Mutating a nanobody against a Lokiarchaeota Roadblock/LC7 domain protein

The starting design is a 117-residue nanobody directed at a Roadblock/LC7 domain protein from Candidatus Lokiarchaeota. Every structure and binding effect described here is computed, not measured.

Target sequence: MSSKEELAPKLESIMSEISVCEGLVLAKNNGDVLIGQTLTEMDHNSIAKSVSKMFKTKIDALNKGNLLEMTLGMDEGFLIAVKNNDLMVLGFLGPDGRSSVGLLLRQLKNIMK

Starting nanobody: QVQLQESGGGLVEAGGSLRLSCLGSGLASRFSAVGWFRQAPGKEREFVASIYLKNDRTNYADSVKGRFTISRDNAKNTVYLQMSSLKPEDTAVYYCAGSSFSRPTVWGQGTQVTVSS

A model of the two together, with the target as the first chain:
Amino acid sequence: MSSKEELAPKLESIMSEISVCEGLVLAKNNGDVLIGQTLTEMDHNSIAKSVSKMFKTKIDALNKGNLLEMTLGMDEGFLIAVKNNDLMVLGFLGPDGRSSVGLLLRQLKNIMK
Amino acid sequence: QVQLQESGGGLVEAGGSLRLSCLGSGLASRFSAVGWFRQAPGKEREFVASIYLKNDRTNYADSVKGRFTISRDNAKNTVYLQMSSLKPEDTAVYYCAGSSFSRPTVWGQGTQVTVSS
């Protein structure tokens, strides 16, 4: 609750600063959505549940521990996701967003510290 | 309480133009973004265009890029969808929606656009 209220203005700021950002979703690590805004129609709950499952994937042979962040390039855009102990945040970029991937990742990591 | 009211729909010949309006009391103070969506009979509702109210950043579905323009007039609490070069495929009920991170999405009642061939 307080994390949601604290993070909402920060998410709003990220949306205003990154012109190609199509949306942001804040969720619990189990995929339960807390808040979200997307400029296109998306099923926030379904997406958050899928990303939650991806974060549970382990690559034990690397011996690097757990996934903390992901950047996924897709046919029609990009998904950037960052988690901490309690929450995960998802950001969406359209197909023209390649040059903003690094910036969005940094901004999401900043608010998740 | 904010309600959104669409207007400007109607019947138009292919190649014609219409301008839709979305009026909402306190629109820019309650929402960070306003979008237009449409639903044709037997189809799912689809995204058309959106405008981010802090900086006027816009986003468009590929099917309408170059033909539709979203804009706003804060003094009138209104967001517009200027539709040009209309095609029969654009026939649908058009809805406006207001969103923010702090509040649930608010939907209007819809306005019918019918494009005859």

Numbering runs sequentially along each chain, not by an antibody scheme. The binder's Phe101, in CDR3, lies between a target helix (Leu11, Glu12, Met15) and the neighbouring strands (Leu24, Ile35 to Gln37). Its CDR2 follows that helix toward the loops carrying the target's Ser19 and Leu39, while its framework Phe37 and Phe47 cover the target's Leu39 to Glu41.

Each candidate is made from the parent, the best design so far, and compared with it. Mutated residues are always the binder's, and the residues they touch are the target's.

1. The candidate has valine in place of Ala33 (CDR1), which grazes the target's Gln37 and Leu39, and leucine in place of Tyr52 (CDR2), which hydrogen-bonds to Glu12 and rests on Met15 and Ser16. The short version: worse predicted binding. No reliable pose emerges. Leucine cannot make the tyrosine hydroxyl's hydrogen bonds, but either mutation could be responsible.

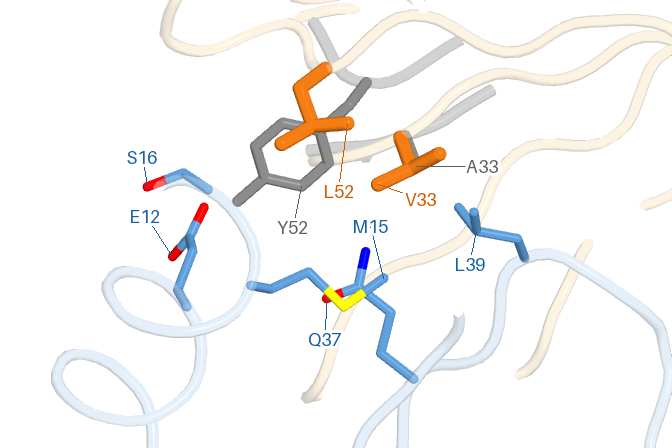
Leucine for Tyr52 and valine for Ala33 near the target's Glu12, Met15, Gln37 and Leu39, with old side chains gray, new ones orange and target residues blue. Here and below, any dashes link polar atoms that lie close in one sampled model; the text goes by what most predictions agree on, which may be fewer bonds.

2. The binder takes leucine in place of Ser50 (CDR2), which hydrogen-bonds to the target's Leu39 backbone, and asparagine in place of Tyr52, the partner of Glu12. What follows for predicted binding is impairment. The pose is uncertain, perhaps because leucine lacks a hydroxyl and asparagine lacks the ring's reach.

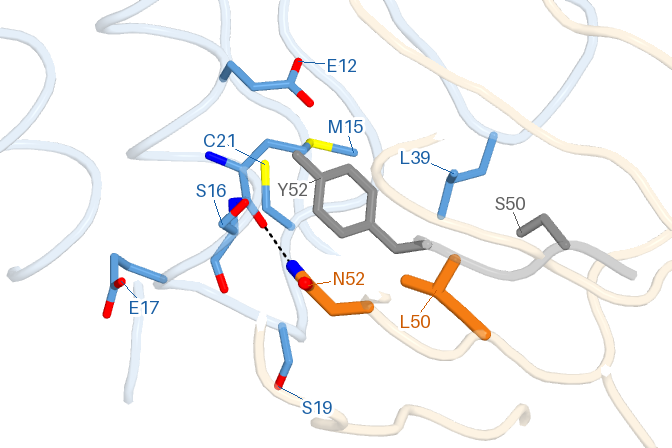
Asparagine for Tyr52 and leucine for Ser50, with the target's Glu12, Met15, Ser16 and Leu39.

3. CDR3 gets arginine in place of Ser99, which hydrogen-bonds to the target's Gln37, and tyrosine in place of Phe101, which sits between helix and strands. As far as modelled binding goes, the pair is detrimental. The candidate finds no dependable placement. Arginine may be too long for the serine's space, though the mutations cannot be separated here.

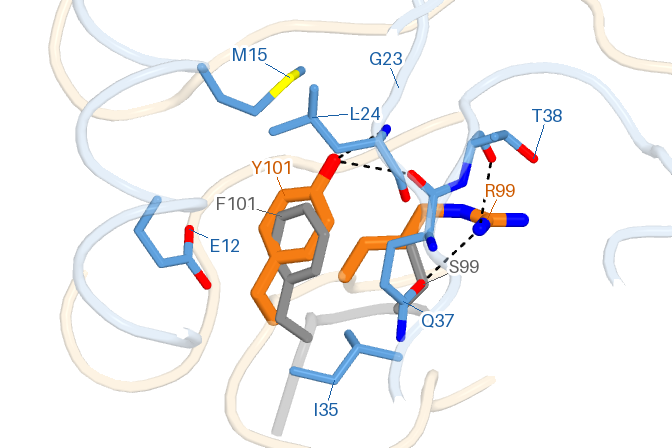
Tyrosine for Phe101 and arginine for Ser99, with the target's Glu12, Met15, Leu24 and Gln37.

4. Leucine goes in place of Ala33, at the edge of the target's Gln37 and Leu39, and histidine in place of Asn55 (CDR2), which hydrogen-bonds to the Ser16 backbone. On the matter of these mutations, predicted binding improves greatly. Leu33 now rests against Gln37 and Leu39, while His55 bonds to the Met15 backbone and lies on Ser16 and Ser19. The binder's Arg57 also gains a salt bridge to the target's Glu22. Larger side chains probably fill spare room, with the credit shared. This candidate becomes the parent.

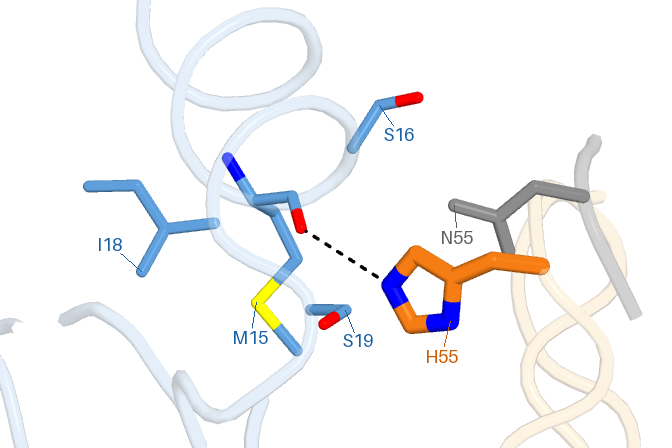
Histidine for Asn55, with the target's Met15, Ser16, Ile18 and Ser19.

5. The candidate has tyrosine in place of Arg57 (CDR2), which hydrogen-bonds to the target's Ser19 and Val20 backbone, lies along Val20 and Leu39, and pairs with Glu22. The short version: binding is predicted to be weaker. Tyr57 keeps only the Leu39 contact, suggesting that this spot needs arginine's charge and hydrogen-bond donors. The parent stays.

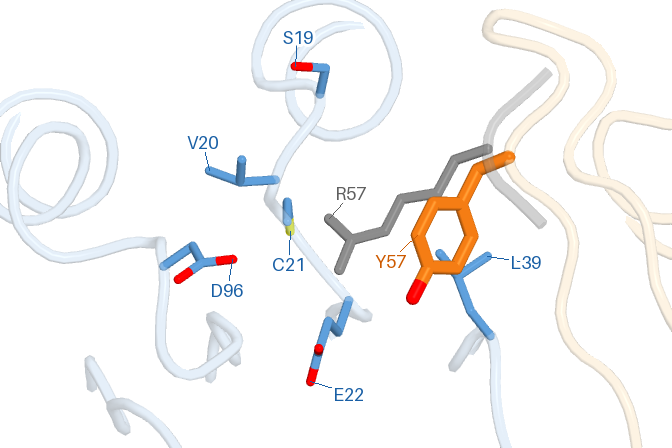
Tyrosine for Arg57, with the target's Ser19, Val20, Glu22 and Leu39.

6. The binder takes glycine in place of Ser32 (CDR1), which hydrogen-bonds to the target's Glu12 and Gln37, and again tyrosine in place of Arg57, the partner of Glu22. What follows is a large predicted impairment. No trustworthy pose remains. The drop exceeds that for Tyr57 alone, so the serine's link between helix and strand probably matters too.

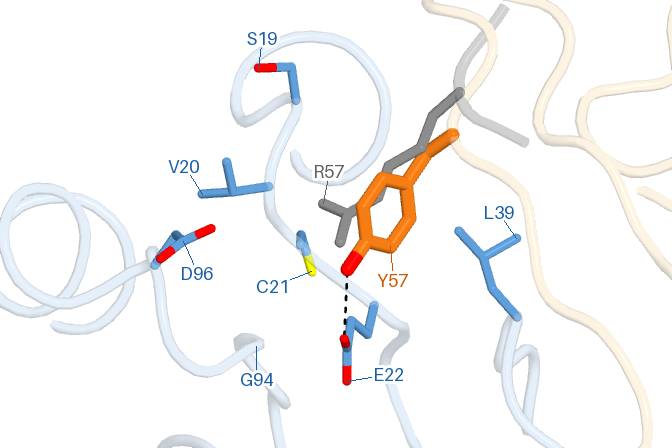
Tyrosine for Arg57, with the target's Ser19, Val20, Glu22 and Asp96.

7. CDR2 gets valine in place of Tyr52, which bonds to the target's Glu12 and Ser16, and phenylalanine in place of Arg57, which holds Ser19, Val20 and Glu22. As far as computed binding goes, this is strongly detrimental. The binder has no settled position, plausibly because neither new side chain can hydrogen-bond.

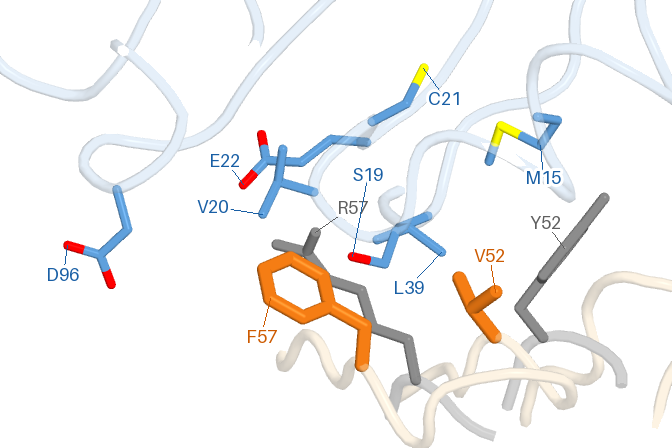
Phenylalanine for Arg57 and valine for Tyr52, with the target's Met15, Ser19, Glu22 and Leu39.

8. Methionine goes in place of Asn59 (CDR2), which touches the target's Leu39 and Thr40, and tyrosine in place of Phe101, whose neighbours include Ala8, Met15, Leu24 and Ile35. On the matter of this pair, predicted binding improves. Tyr101 keeps the ring's contacts and adds hydrogen bonds to the Leu24 and Gln37 backbone, while Met59 offers Leu39 a greasier surface. Either could help, and the result points to Arg99 as the likelier trouble in candidate 3. This is the new parent.

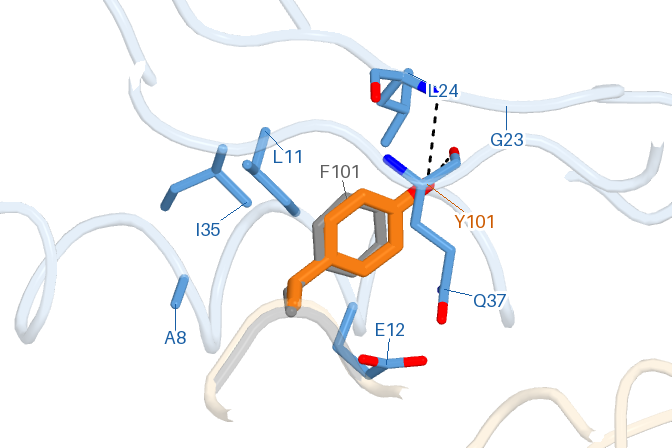
Tyrosine for Phe101, with the target's Ala8, Leu11, Leu24, Ile35 and Gln37.

9. The candidate has glycine in place of Ser32, which links the target's Glu12 and Gln37, and asparagine in place of Ser100 (CDR3), whose backbone bonds to Gln37. The short version: worse modelled binding. Asn100 retains that bond, but Gly32 only brushes Glu12. The binder's Arg57 also gains a salt bridge to the target's Asp96 while losing its bonds to Ser19 and Val20. The missing Ser32 hydroxyl is the likelier cause.

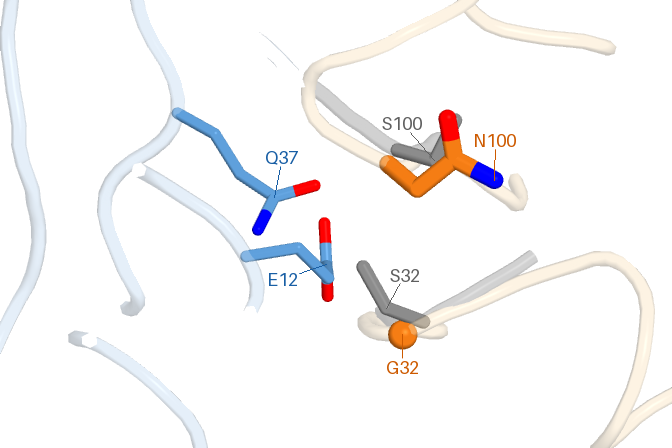
Asparagine for Ser100 and glycine for Ser32, with the target's Glu12 and Gln37.

10. The binder takes phenylalanine in place of both Tyr52, bonded to the target's Glu12, and Tyr101, bonded to the Leu24 and Gln37 backbone. What follows for modelled binding is severe impairment. Both rings still lie against the target, but those hydrogen bonds vanish, suggesting that at least one hydroxyl is important.

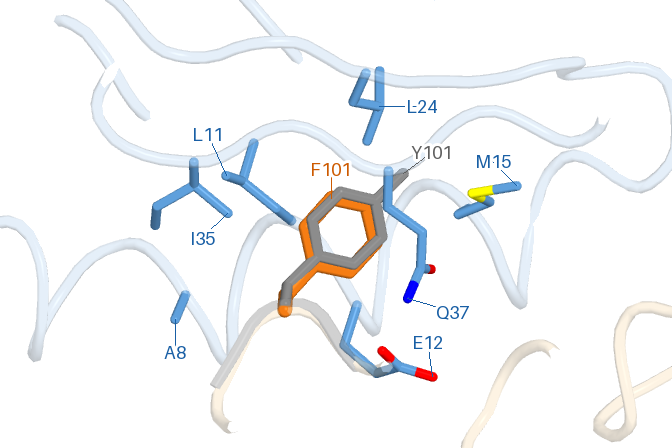
Phenylalanine for Tyr101, with the target's Leu11, Glu12, Leu24 and Gln37.

11. Aspartate goes in place of Leu33, which rests on the target's Gln37 and Leu39, and asparagine in place of Ser50, bonded to the Leu39 backbone. As far as predicted binding goes, the pair is very detrimental. No convincing complex forms. Burying a charge against Leu39 is probably costly, and asparagine may crowd the serine's site.

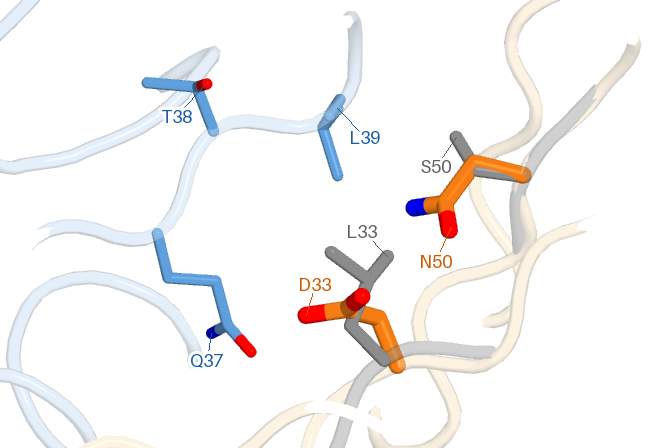
Aspartate for Leu33 and asparagine for Ser50, laid onto the parent's pose, with the target's Gln37, Thr38 and Leu39.

12. The sole mutation is phenylalanine in place of Tyr52, which bonds to the target's Glu12 and touches Met15 and Leu39. On the matter of this mutation, predicted binding suffers badly. Phe52 keeps only Met15, and the binder's Ser100 loses its bond to the target's Gln37. Since only a hydroxyl is removed, its bond to Glu12 appears central. This loss could by itself account for candidate 10.

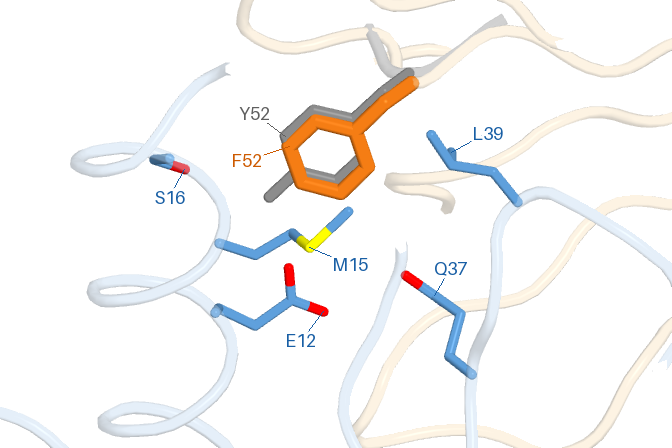
Phenylalanine for Tyr52, with the target's Glu12, Met15, Gln37 and Leu39.

13. The candidate has valine in place of Arg103, a CDR3 residue with no lasting target contact. The short version: better predicted binding. Val103 makes no stable contact either, so the interface does not explain the gain. An effect on loop shape is possible. This candidate becomes the parent.

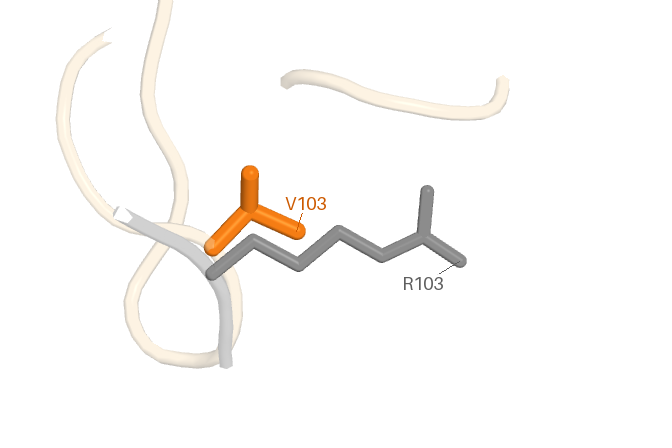
Valine for Arg103, with no target residue near enough to be drawn.

14. The binder takes leucine in place of Tyr101, which spans the target's helix and strands. What follows for computed binding is impairment. Leu101 touches Leu11, Glu12, Gly36 and Gln37 but no longer reaches Ala8, Met15, Leu24 or Ile35. The binder's Ser32 and Tyr52 also lose their bonds to the target's Glu12, so the large ring may steady its neighbours.

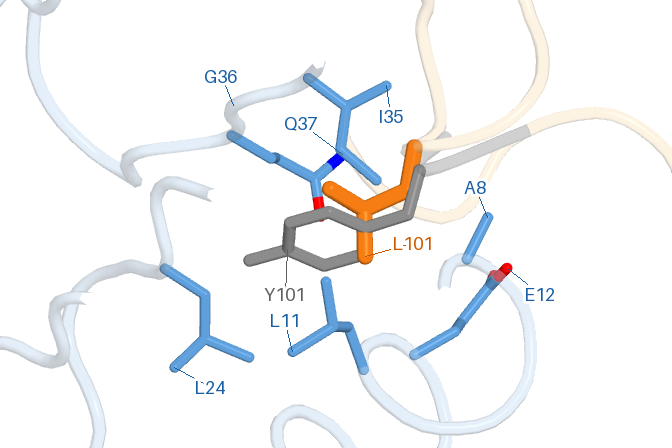
Leucine for Tyr101, with the target's Leu11, Glu12, Leu24, Gly36 and Gln37.

15. Arginine goes in place of Tyr52, which bonds to the target's Glu12 and covers Met15, Ser16 and Leu39. As far as predicted binding goes, it is sharply detrimental. Arg52 forms a salt bridge with Glu12 and a hydrogen bond with Ser16, yet the binder's His55 and Ser100 lose their bonds to the target's Met15 and Gln37. The site seems to need a rigid ring and a hydroxyl together.

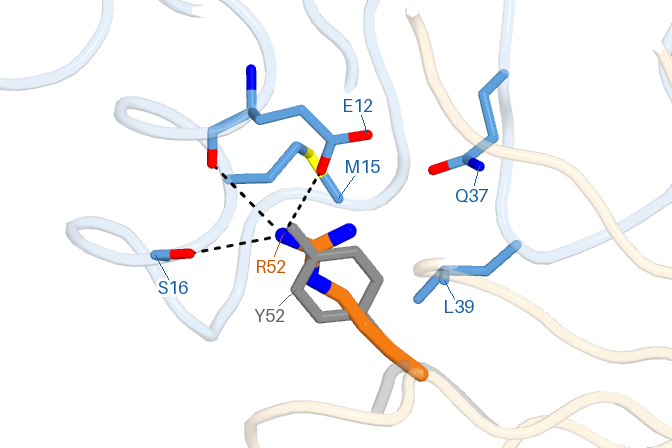
Arginine for Tyr52, with the target's Glu12, Met15, Ser16 and Leu39.

16. The candidate has leucine in place of Ser50, which hydrogen-bonds to the target's Leu39 backbone. On the matter of this mutation, modelled binding suffers greatly. Leu50 hardly meets Leu39, and the binder's Phe47 slips off the target's Thr40. Taken with candidate 11, this suggests room for only a small polar side chain.

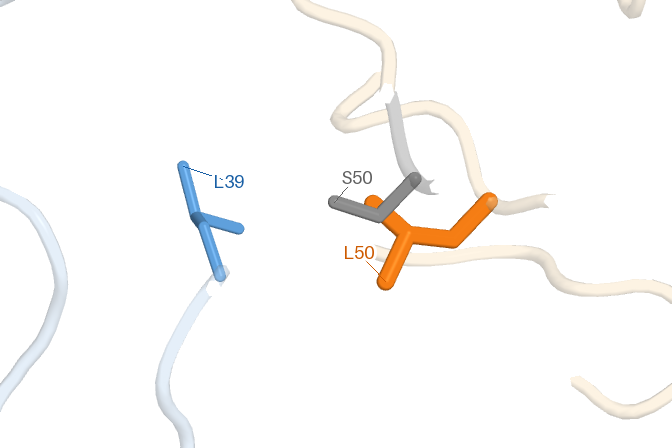
Leucine for Ser50, with the target's Leu39.

17. The binder takes threonine in place of Ser32, bonded to the target's Glu12 and Gln37, and histidine in place of Tyr101, which reaches Leu24 and Ile35. The short version: binding is expected to be much worse. The pose is unresolved. Histidine may be too short and polar for the pocket, or threonine's extra methyl may crowd its site.

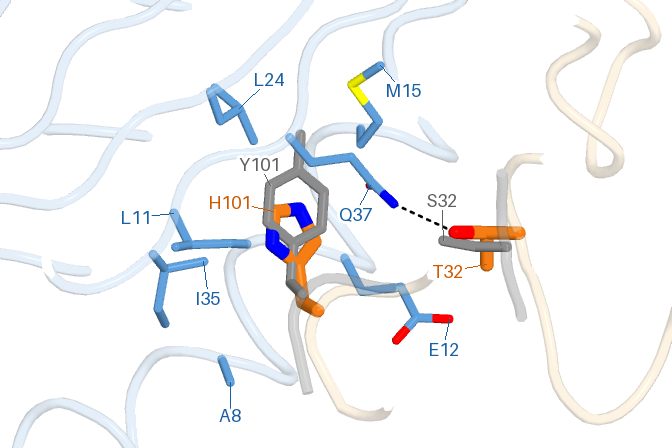
Histidine for Tyr101 and threonine for Ser32, with the target's Glu12, Met15, Leu24 and Gln37.

18. Arginine goes in place of Tyr101, which lies among the target's Leu11, Met15, Leu24 and Ile35. What follows is a steep predicted impairment. No credible pose is found, probably because a flexible, charged side chain suits this largely nonpolar pocket poorly. The parent stays.

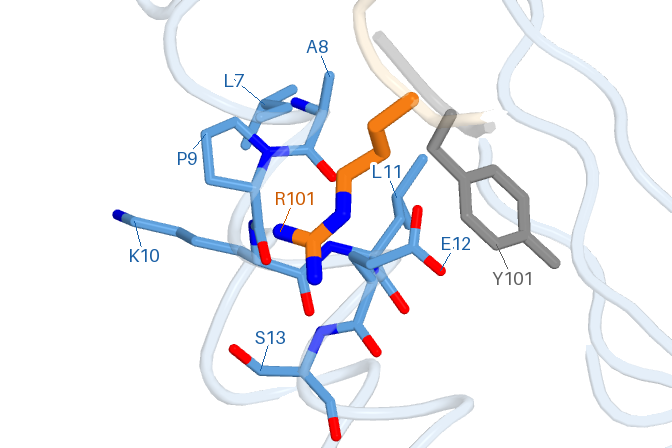
Arginine for Tyr101, laid onto the parent's pose, with the target's Ala8, Leu11 and Glu12.

The best design is candidate 13, which carries Leu33, His55, Met59, Tyr101 and Val103. It is predicted to bind far better than the starting design, with a confidently modelled interface.

Final nanobody: QVQLQESGGGLVEAGGSLRLSCLGSGLASRFSLVGWFRQAPGKEREFVASIYLKHDRTMYADSVKGRFTISRDNAKNTVYLQMSSLKPEDTAVYYCAGSSYSVPTVWGQGTQVTVSS

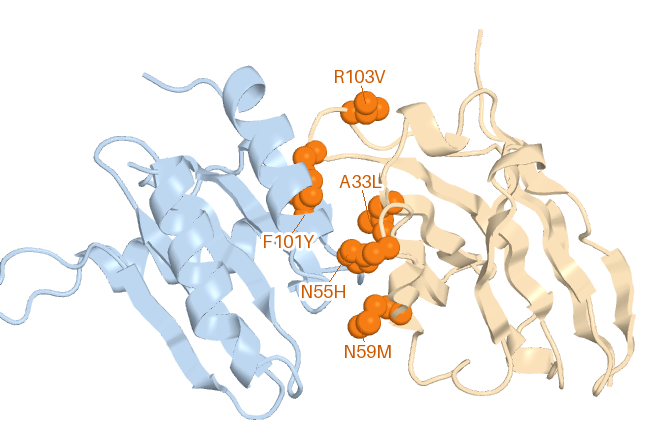
The whole final complex, with the target pale blue, the binder pale orange and side chains that differ from the start as orange spheres.

Against this target, the predictions favor a large aromatic ring at binder position 101, between the helix and strands, with tyrosine also able to bond to the target's Leu24 and Gln37 backbone. They favor Tyr52 for the target's Glu12, Arg57 for its Ser19, Val20 and Glu22, and small serines at binder positions 32 and 50 for its Glu12, Gln37 and Leu39 backbone. Nonpolar Leu33 and Met59 around the target's Leu39, and His55 on the helix end, belong to favored pairs, though none is tested alone. Val103 is favored for reasons the contacts do not show. The predictions argue against removing the Tyr52 hydroxyl, enlarging Ser50, trading Arg57 for an aromatic residue, or putting a smaller or charged side chain at 101. In the models, even a new salt bridge does not make up for losing the tyrosine at 52.